User: The target is an endoribonuclease L-PSP from Desulfovibrionaceae, and the binder is a nanobody.

Target sequence: MEFINSPECSEVIGPYSHCVKAGNTYYICGQVPFHPVSGQVVGATIKEQAFQTLFNLKLVLDAAGLDITDIAKTTVFLTSMDDFNDFNEVYAEFMGDHRPARLCLGASEIAHGCLLEMDAVAYKE

Starting nanobody: QLQLVESGGGLVQAGGSMRLSCAASRNTFKEIAGWHRQAPGKQRELVAKIFDSLTAYADSVKGRFTISRDNTKNTVYLQMNSLKVEDTAVYYCAAEDYRTDEDYWGQGTQVTVSS

Here is the predicted structure of the unmutated complex.
């Protein structure tokens, strides 16, 4: 297995990597709407936080040599399912015509009061 | 240094359209580009931002404004349709450098929507 970390992403301060490559499958850690340098939550609304979270996901994809179209699965947690439609609009713009498998659930709490967290699994031969 | 120069502002009647342009002195494809605005007596607010294919809009402009980018011209656009008097503001182009937590701003361009 290959353990991939990005100098452009938030510092890893626990027992995890930004991405783990196992064969042709890439497991990407949970992304939250933190600024990559300051670590502060970016944005007050779900749309602003979704933008930052997906931007952070793209930074990890870039570090792993992946494109958005290599994403096979996403898992999304929202602290309120009332935010789903607004989240989905930003997510749809990120994905374009790409249609990975997706799980989206409500969660009671996410670190630092974030409105969402999401991870991804990618595949590239 | 990154320099940003807005153009395309001016006077327009309500219901009209206008396109703002932001020319950058270098390629900004690794920055988050955006438009903000400040109406008289109000705080500056985000209007739209773009990174690659990812866009976000303020609720007040969604469906009426479109942000886009032409990387061959190092230019970011804001197409404003169905303009309202409430859209009257100074519009600022911005580029956010996620690597240094630094933002770059243009000088601003006035948009005035008359009834």
């Amino acid at each position: 297995m290959e353990f991939i970390n990005s100098p452009e992403c938030s510092e890893v301060i626990g027992p995890y990597s930004h991405c783990v490559k196992a064969g042709n499958t890439y497991y990407i850690c949970g992304q939250v709407p933190f600024h990559p340098v300051s670590g502060q939550v970016v944005g007050a609304t779900i749309k602003e936080q979704a933008f930052q979270t997906l931007f952070n996901l793209k930074l990890v994809l870039d570090a792993a040599g992946l494109d958005i179209t290599d994403i096979a699965k996403t898992t999304v947690f929202l602290t309120s399912m009332d935010d789903f439609n607004d989240f989905n609009e930003v997510y749809a713009e990120f994905m374009g015509d790409h249609r990975p498998a997706r799980l989206c659930l409500g969660a009671s709490e996410i670190a630092h009061g974030c409105l969402l967290e999401m991870d991804a699994v990618a595949y590239k031969e | 240094q990154l320099q940003l120069v807005e153009s395309g502002g001016g006077l327009v009647q309500a219901g009209g359209s206008m396109r703002l342009s932001c020319a950058a002195s270098r390629n900004t494809f690794k920055e988050i580009a955006g438009w903000h605005r400040q109406a008289p007596g109000k705080q500056r607010e985000l209007v739209a931002k773009i990174f690659d294919s990812l866009t976000a809009y303020a609720d007040s402009v969604k469906g009426r404004f479109t942000i886009s980018r032409d990387n061959t011209k190092n230019t970011v656009y804001l197409q404003m349709n169905s303009l309202k008097v409430e859209d009257t503001a100074v519009y600022y182009c911005a580029a956010e450098d996620y690597r240094t937590d630094e933002d770059y701003w243009g000088q601003g361009t006035q948009v005035t929507v008359s009834s």

Where does the nanobody sit?

Model: Every structure and binding outcome here is a computational estimate, with no measurement behind it. Numbering is sequential along each chain, not an antibody scheme.

The site centres on a hydrophobic helical surface formed by target F51, L54, F55, L59 and F94, bordered by charged residues and loops. The nanobody covers it with I32 from CDR1, K49, F51, L54 and A56 from CDR2, and Y98 from CDR3. Around the edge, binder T55 and D101 hydrogen-bond to target E93 and H35 respectively, and binder D59 forms a salt bridge with target K47. Note that both chains have an F51 and an L54.

User: What does Y98W do in CDR3?

Model: The predicted effect is neutral, so the starting design remains the running best. Tryptophan lies against target E8, P36, F55 and L59 just as tyrosine does, and its larger ring finds no new partner.

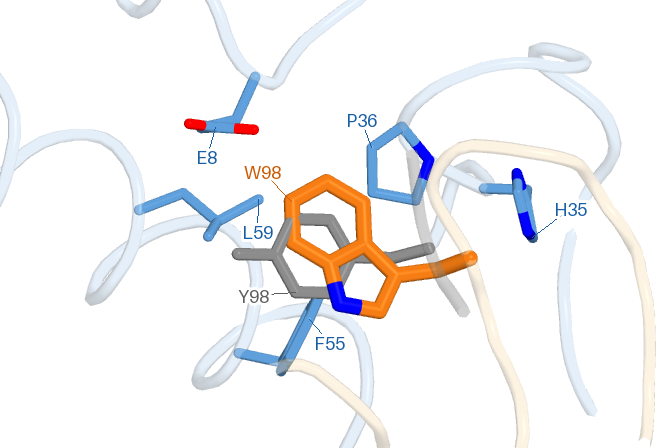
Binder Y98W beside target E8, H35, P36, F55 and L59, with the old side chain gray, the new one orange and target residues blue. The close-ups each come from a single predicted structure, whose polar contacts are dashed; the text counts only contacts that most of the models share.

User: What about I32V with Y98Q?

Model: This mutant has a negative predicted effect and is dropped. In the running best, binder I32 rests on target F51 and F55, and binder Y98 also covers F55. The mutant cannot be placed reliably, so its contacts are unknown. A shorter aliphatic chain and a polar amide plausibly cover this hydrophobic surface less well, but neither substitution can be blamed alone.

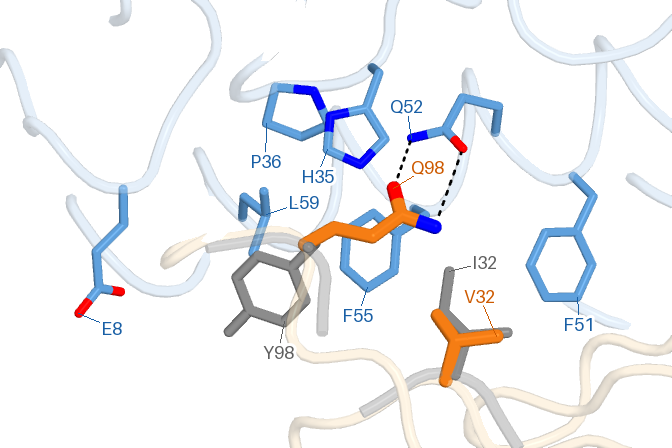
Binder I32V and Y98Q, with target residues including P36, F51, F55 and L59.

User: How do I50L and S53A fare in CDR2?

Model: They leave the prediction about level, and the running best stands. Binder position 50 only grazes target F51 with either side chain. Binder S53 skims target I68, E93 and F94, while alanine skims just E93. Elsewhere, binder Y98 gains a hydrogen bond to target E8 and binder K62 meets target E89, but binder D59 approaches the like-charged target D86. These shifts may offset one another.

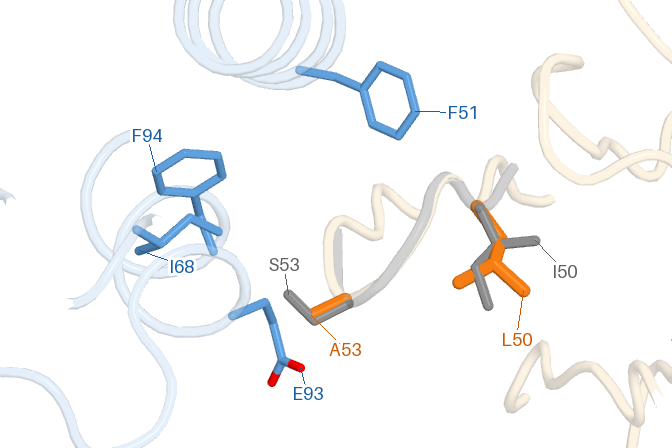
Binder I50L and S53A, with target F51, I68, E93 and F94.

User: And D52E together with S53Q?

Model: The predicted effect is neutral, and neither is kept. Binder E52 turns a marginal contact with target K58 into a salt bridge. Binder Q53 reaches further than serine, lying against target F94 and hydrogen-bonding to its backbone. These additions bring no evident benefit, perhaps because ordering flexible polar side chains and stripping their water costs as much as the bonds return.

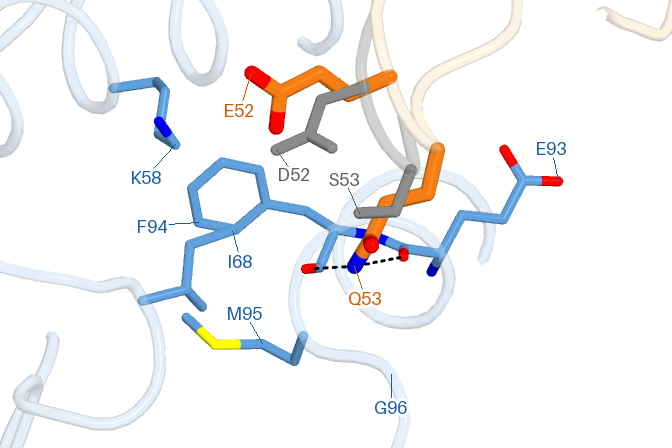
Binder D52E and S53Q, with target residues including K58, E93 and F94.

User: What if Y98W is paired with D101T?

Model: The predicted effect is positive, making this mutant the running best with both substitutions. Binder W98 keeps the tyrosine's partners. At binder position 101, aspartate's contact and hydrogen bond with target H35 give way to threonine's packing against target V37 and S38, while the backbone of binder T100 now bonds to H35. Since Y98W alone is neutral, D101T probably drives the gain, at least alongside tryptophan. A small uncharged side chain with a methyl group may suit the target's valine better than a carboxylate does.

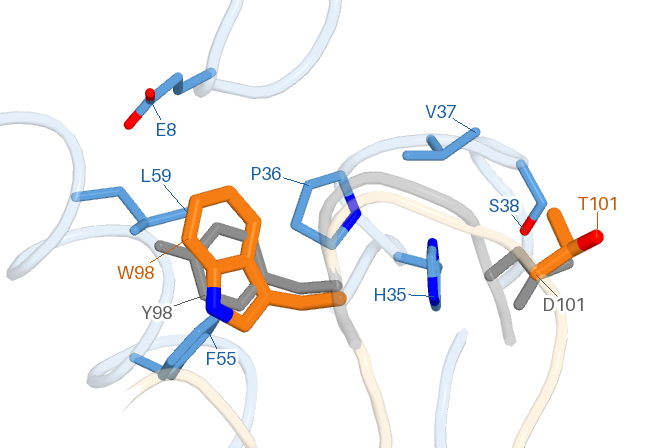
Binder Y98W and D101T, with target residues including H35, P36, V37, S38 and F55.

User: From there, what happens with I50V and R99Y?

Model: The predicted effect is strongly negative, so both are discarded. Beforehand, binder I50 only brushes target F51, and binder R99 lies at the fringe of target E8 and V37. No dependable binding geometry emerges for the mutant. Such light contacts do not explain so large a drop, and the two substitutions cannot be separated here.

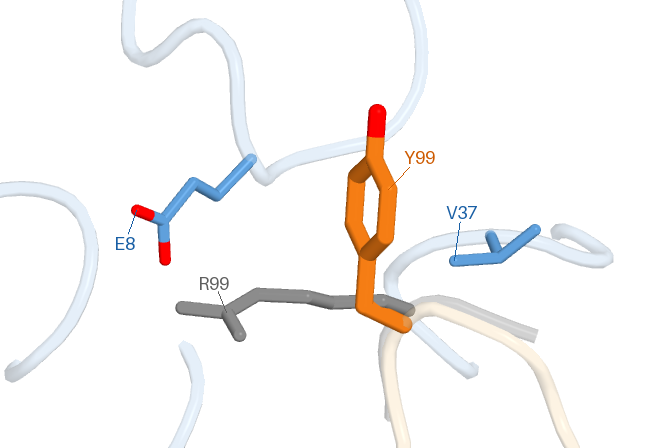
Binder R99Y, with target E8 and V37.

User: How does A56L compare?

Model: Its predicted effect is positive, and L56 joins the running best. Alanine reaches only target F51, whereas leucine also lies along target K47 and E48. Lysine and glutamate have nonpolar stretches below their charged tips, so leucine plausibly fills space between those and the aromatic ring. A close approach between the positive charges of binder K62 and target K47 also disappears, which may help.

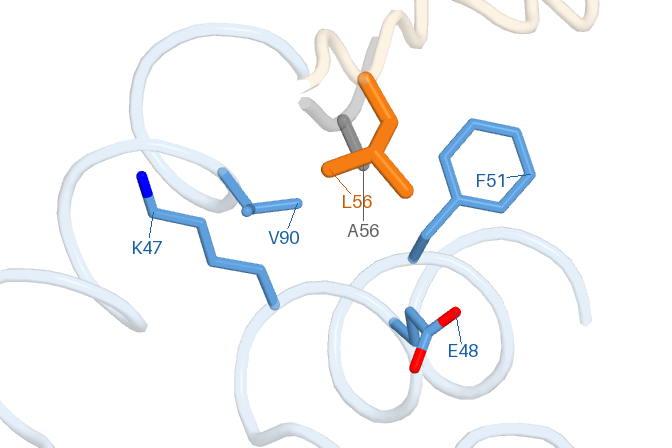
Binder A56L, with target K47, E48, F51 and V90.

User: What does S53G change?

Model: Very little: the predicted effect is neutral, and serine stays. Its glancing contacts with target I68, E93 and F94 shrink to a touch on E93. With alanine and glutamine also tolerated in paired substitutions, binder position 53 appears to contribute little.

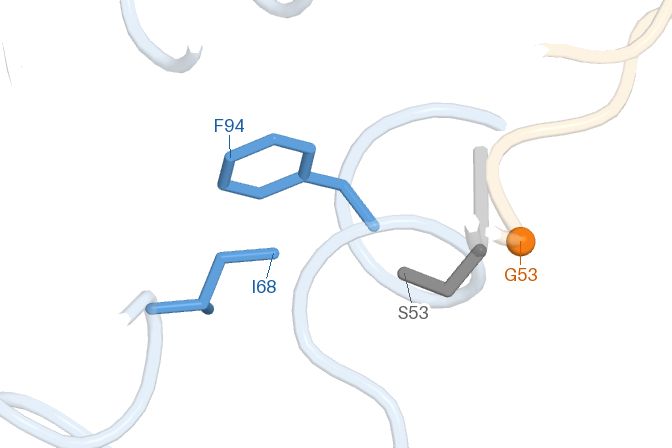
Binder S53G, with target I68 and F94.

User: And L56P?

Model: A large negative effect is predicted, so the running best keeps leucine. Binder L56 sits against target K47, E48 and F51, while the proline mutant has no trustworthy placement. Proline lacks leucine's reach, restricts the backbone and removes an amide hydrogen, so it may both lose packing and distort this end of CDR2.

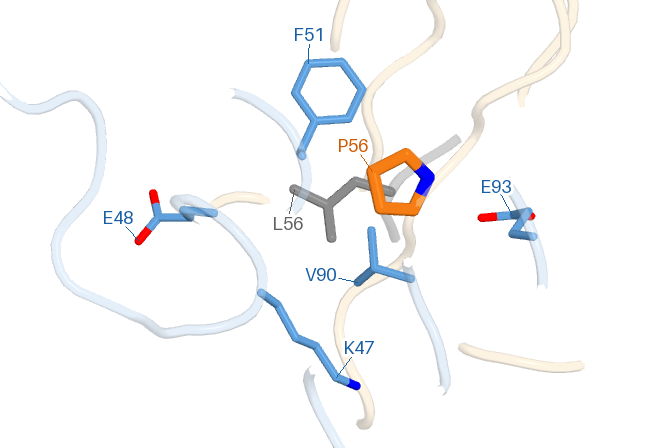
Binder L56P, with target K47, E48, F51, V90 and E93.

User: What comes of L54F in the binder?

Model: This substitution has a positive predicted effect and is carried forward. The leucine contacts target F51, L54, F55 and F94. Phenylalanine gives up F55, retains the others and adds target V90 and E93. Its broad ring seems to span the hydrophobic surface between the target's helices better. The gain comes even though binder D59 moves near the similarly charged target E89.

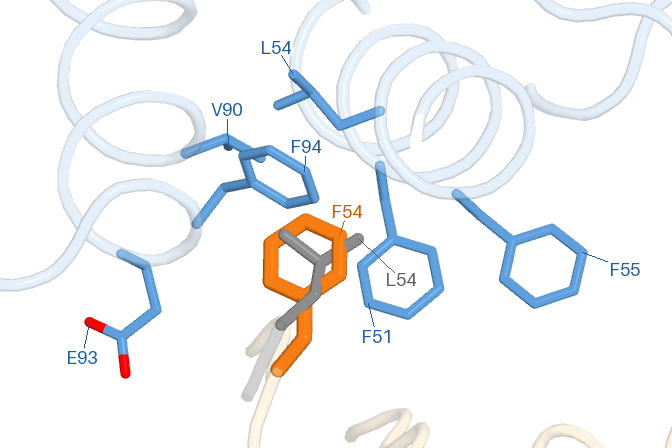
Binder L54F, with target F51, L54, F55, V90, E93 and F94.

User: How about K30R in CDR1?

Model: The prediction is essentially unchanged, and so is the running best. Neither lysine nor arginine makes a persistent contact with the target, and the swap preserves the positive charge.

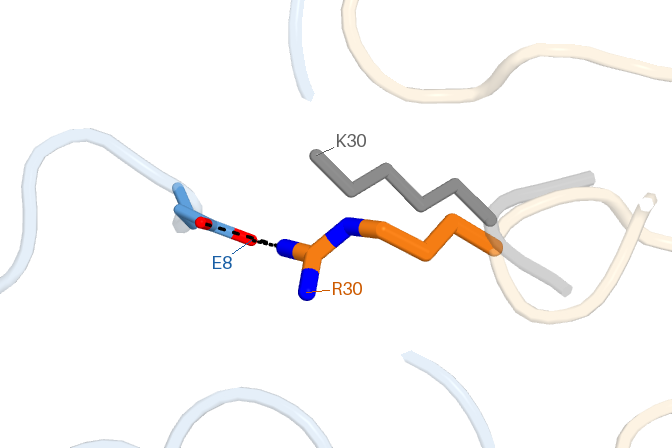
Binder K30R, with target E8.

User: What does R99N do?

Model: Its predicted effect is sharply negative, and arginine is retained. Binder R99 only grazes target V37, and asparagine grazes target E8 and V37. Binder K62 also loses its contact with target E89, but these differences hardly account for the size of the drop. Arginine might support the shape of CDR3 or supply a useful charge near an acidic target.

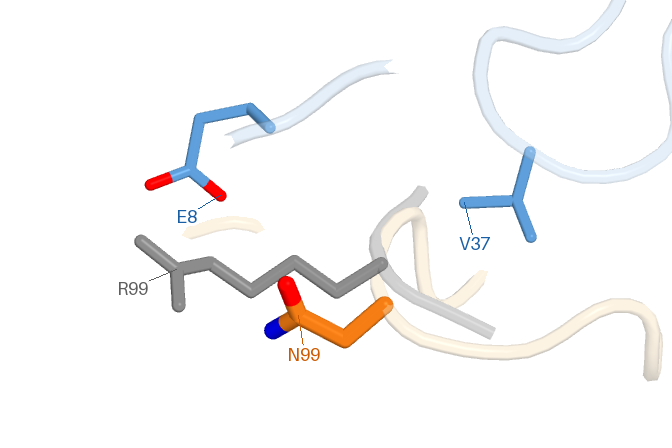
Binder R99N, with target E8 and V37.

User: What if the binder takes F54L and W98Y together?

Model: The pair is negative in the prediction and is not adopted. Leucine at binder position 54 keeps target F51, E93 and F94 but loses target L54 and V90. Binder Y98 still covers target P36, F55 and L59, and hydrogen-bonds to target E8 where tryptophan packs against it. The earlier single substitutions point to F54L as the likelier cause, though this mutant does not isolate it.

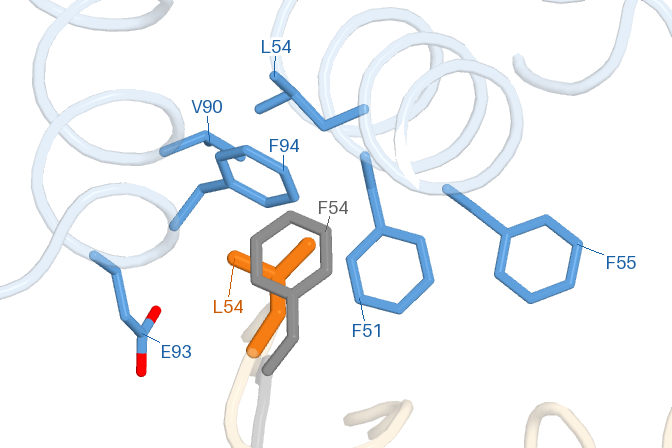
Binder F54L, with target F51, L54, F55, V90, E93 and F94.

User: And W98T by itself?

Model: The predicted effect is negative, leaving tryptophan in place. Threonine still meets target P36 and F55 but no longer reaches target E8 or L59. Binder F51 picks up contacts with target F51 and K58, while binder K62 parts from target E89. Given that tyrosine and tryptophan perform alike, binder position 98 seems to need a large aromatic side chain to span this patch.

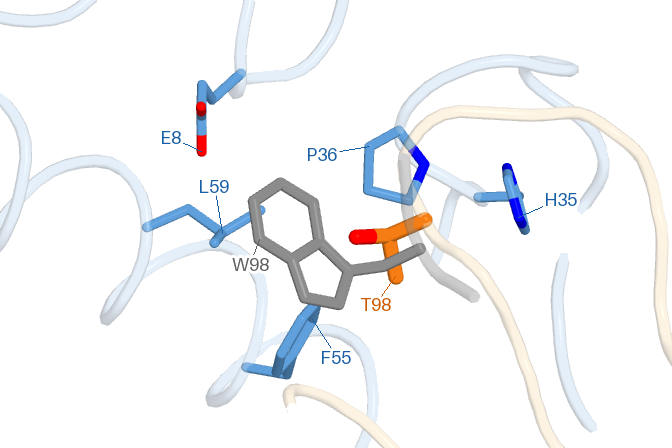
Binder W98T, with target E8, H35, P36, F55 and L59.

User: How does the binder respond to F51L with R99V?

Model: With a strongly negative predicted effect, so the running best holds. Leucine contacts target F55 as phenylalanine does, and valine, like arginine, only skims target V37, adding a faint touch on E8. Further along CDR3, binder T100 loses its backbone hydrogen bond to target H35, and binder T101 loses target S38. That fits a role for R99 in arranging the loop, although F51L may share responsibility.

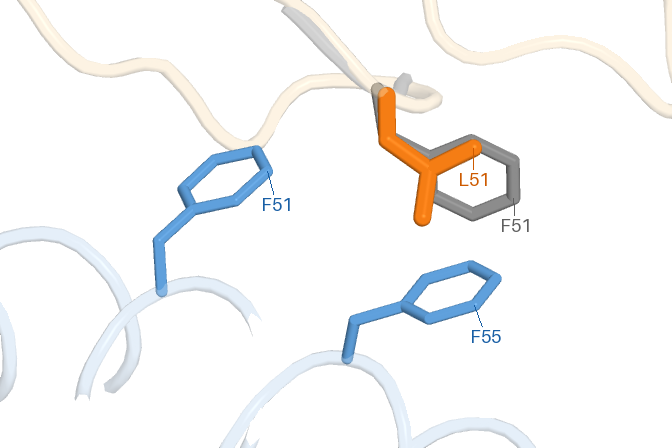
Binder F51L, with target F51 and F55.

User: What about T28I and E31F in CDR1?

Model: Together they have a positive predicted effect, and both enter the running best. Neither position holds a lasting contact with the target before or after, so contacts do not explain the gain. A change in CDR1 shape or the removal of a negative charge could matter, but neither substitution can be credited individually.

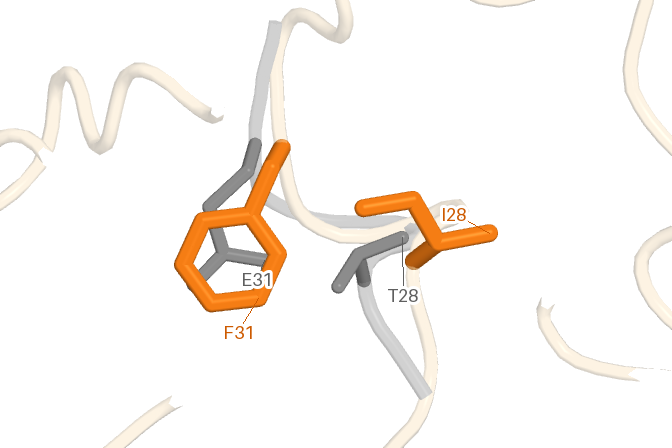
Binder T28I and E31F, with no target residue near enough to be drawn.

User: And binder F51M combined with F54L?

Model: The predicted effect is negative by a wide margin, and the mutant is set aside. Methionine preserves the contact with target F55. Leucine at binder position 54 keeps target F51 and F94 but loses target L54, V90 and E93. Binder D59 is no longer close to target E89, yet that relief does not compensate. Removing both aromatic rings probably loosens the hydrophobic centre, though each substitution's share is unknown.

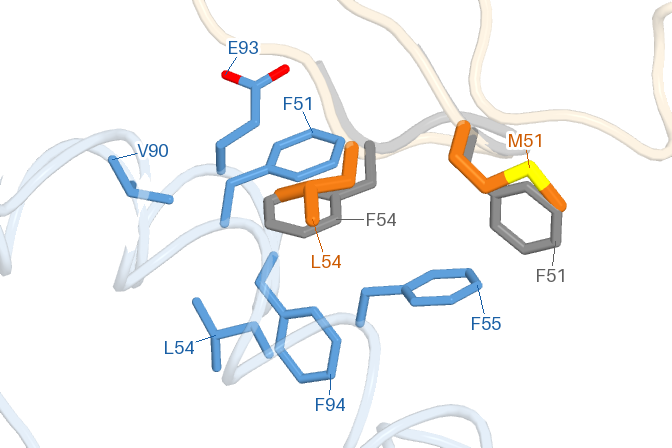
Binder F51M and F54L, with target F51, L54, F55, V90, E93 and F94.

User: Which design comes out best overall?

Model: The one carrying T28I, E31F, L54F, A56L, Y98W and D101T. Its predicted binding is far better than the starting design's, and its interface is modelled with confidence.

Final nanobody: QLQLVESGGGLVQAGGSMRLSCAASRNIFKFIAGWHRQAPGKQRELVAKIFDSFTLYADSVKGRFTISRDNTKNTVYLQMNSLKVEDTAVYYCAAEDWRTTEDYWGQGTQVTVSS

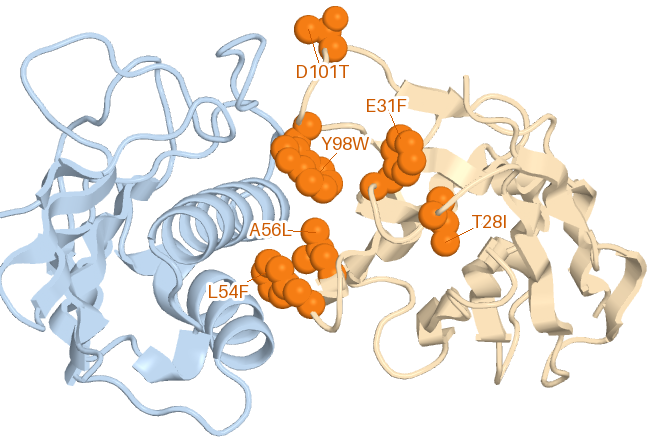
The whole final complex, with the target pale blue, the binder pale orange and side chains that differ from the start as orange spheres.

User: So what does this target want from a binder?

Model: The predictions favor broad hydrophobic coverage around target F51 and F55. On the binder, that means phenylalanine at 54 reaching toward target V90 and F94, leucine at 56 along target K47 and E48, and tryptophan or tyrosine at 98 across target P36, F55 and L59. Binder I32, K49 and F51 complete that cover, though none is varied alone.

At the target's H35 to S38 loop, they favor threonine over aspartate at binder 101, with the T100 backbone bonding to target H35. Around the rim, the final model has binder T55 hydrogen-bonded to target E93, and binder D59 and K62 in salt bridges with target K47 and E89 respectively. The predictions also favor keeping binder R99 and the I28 and F31 pair, for reasons the contacts leave open.

They argue against proline at binder 56, a small or nonaromatic polar residue at 98, and trading away the CDR2 aromatic rings. Extra polar contacts from binder 52 and 53 bring no predicted advantage.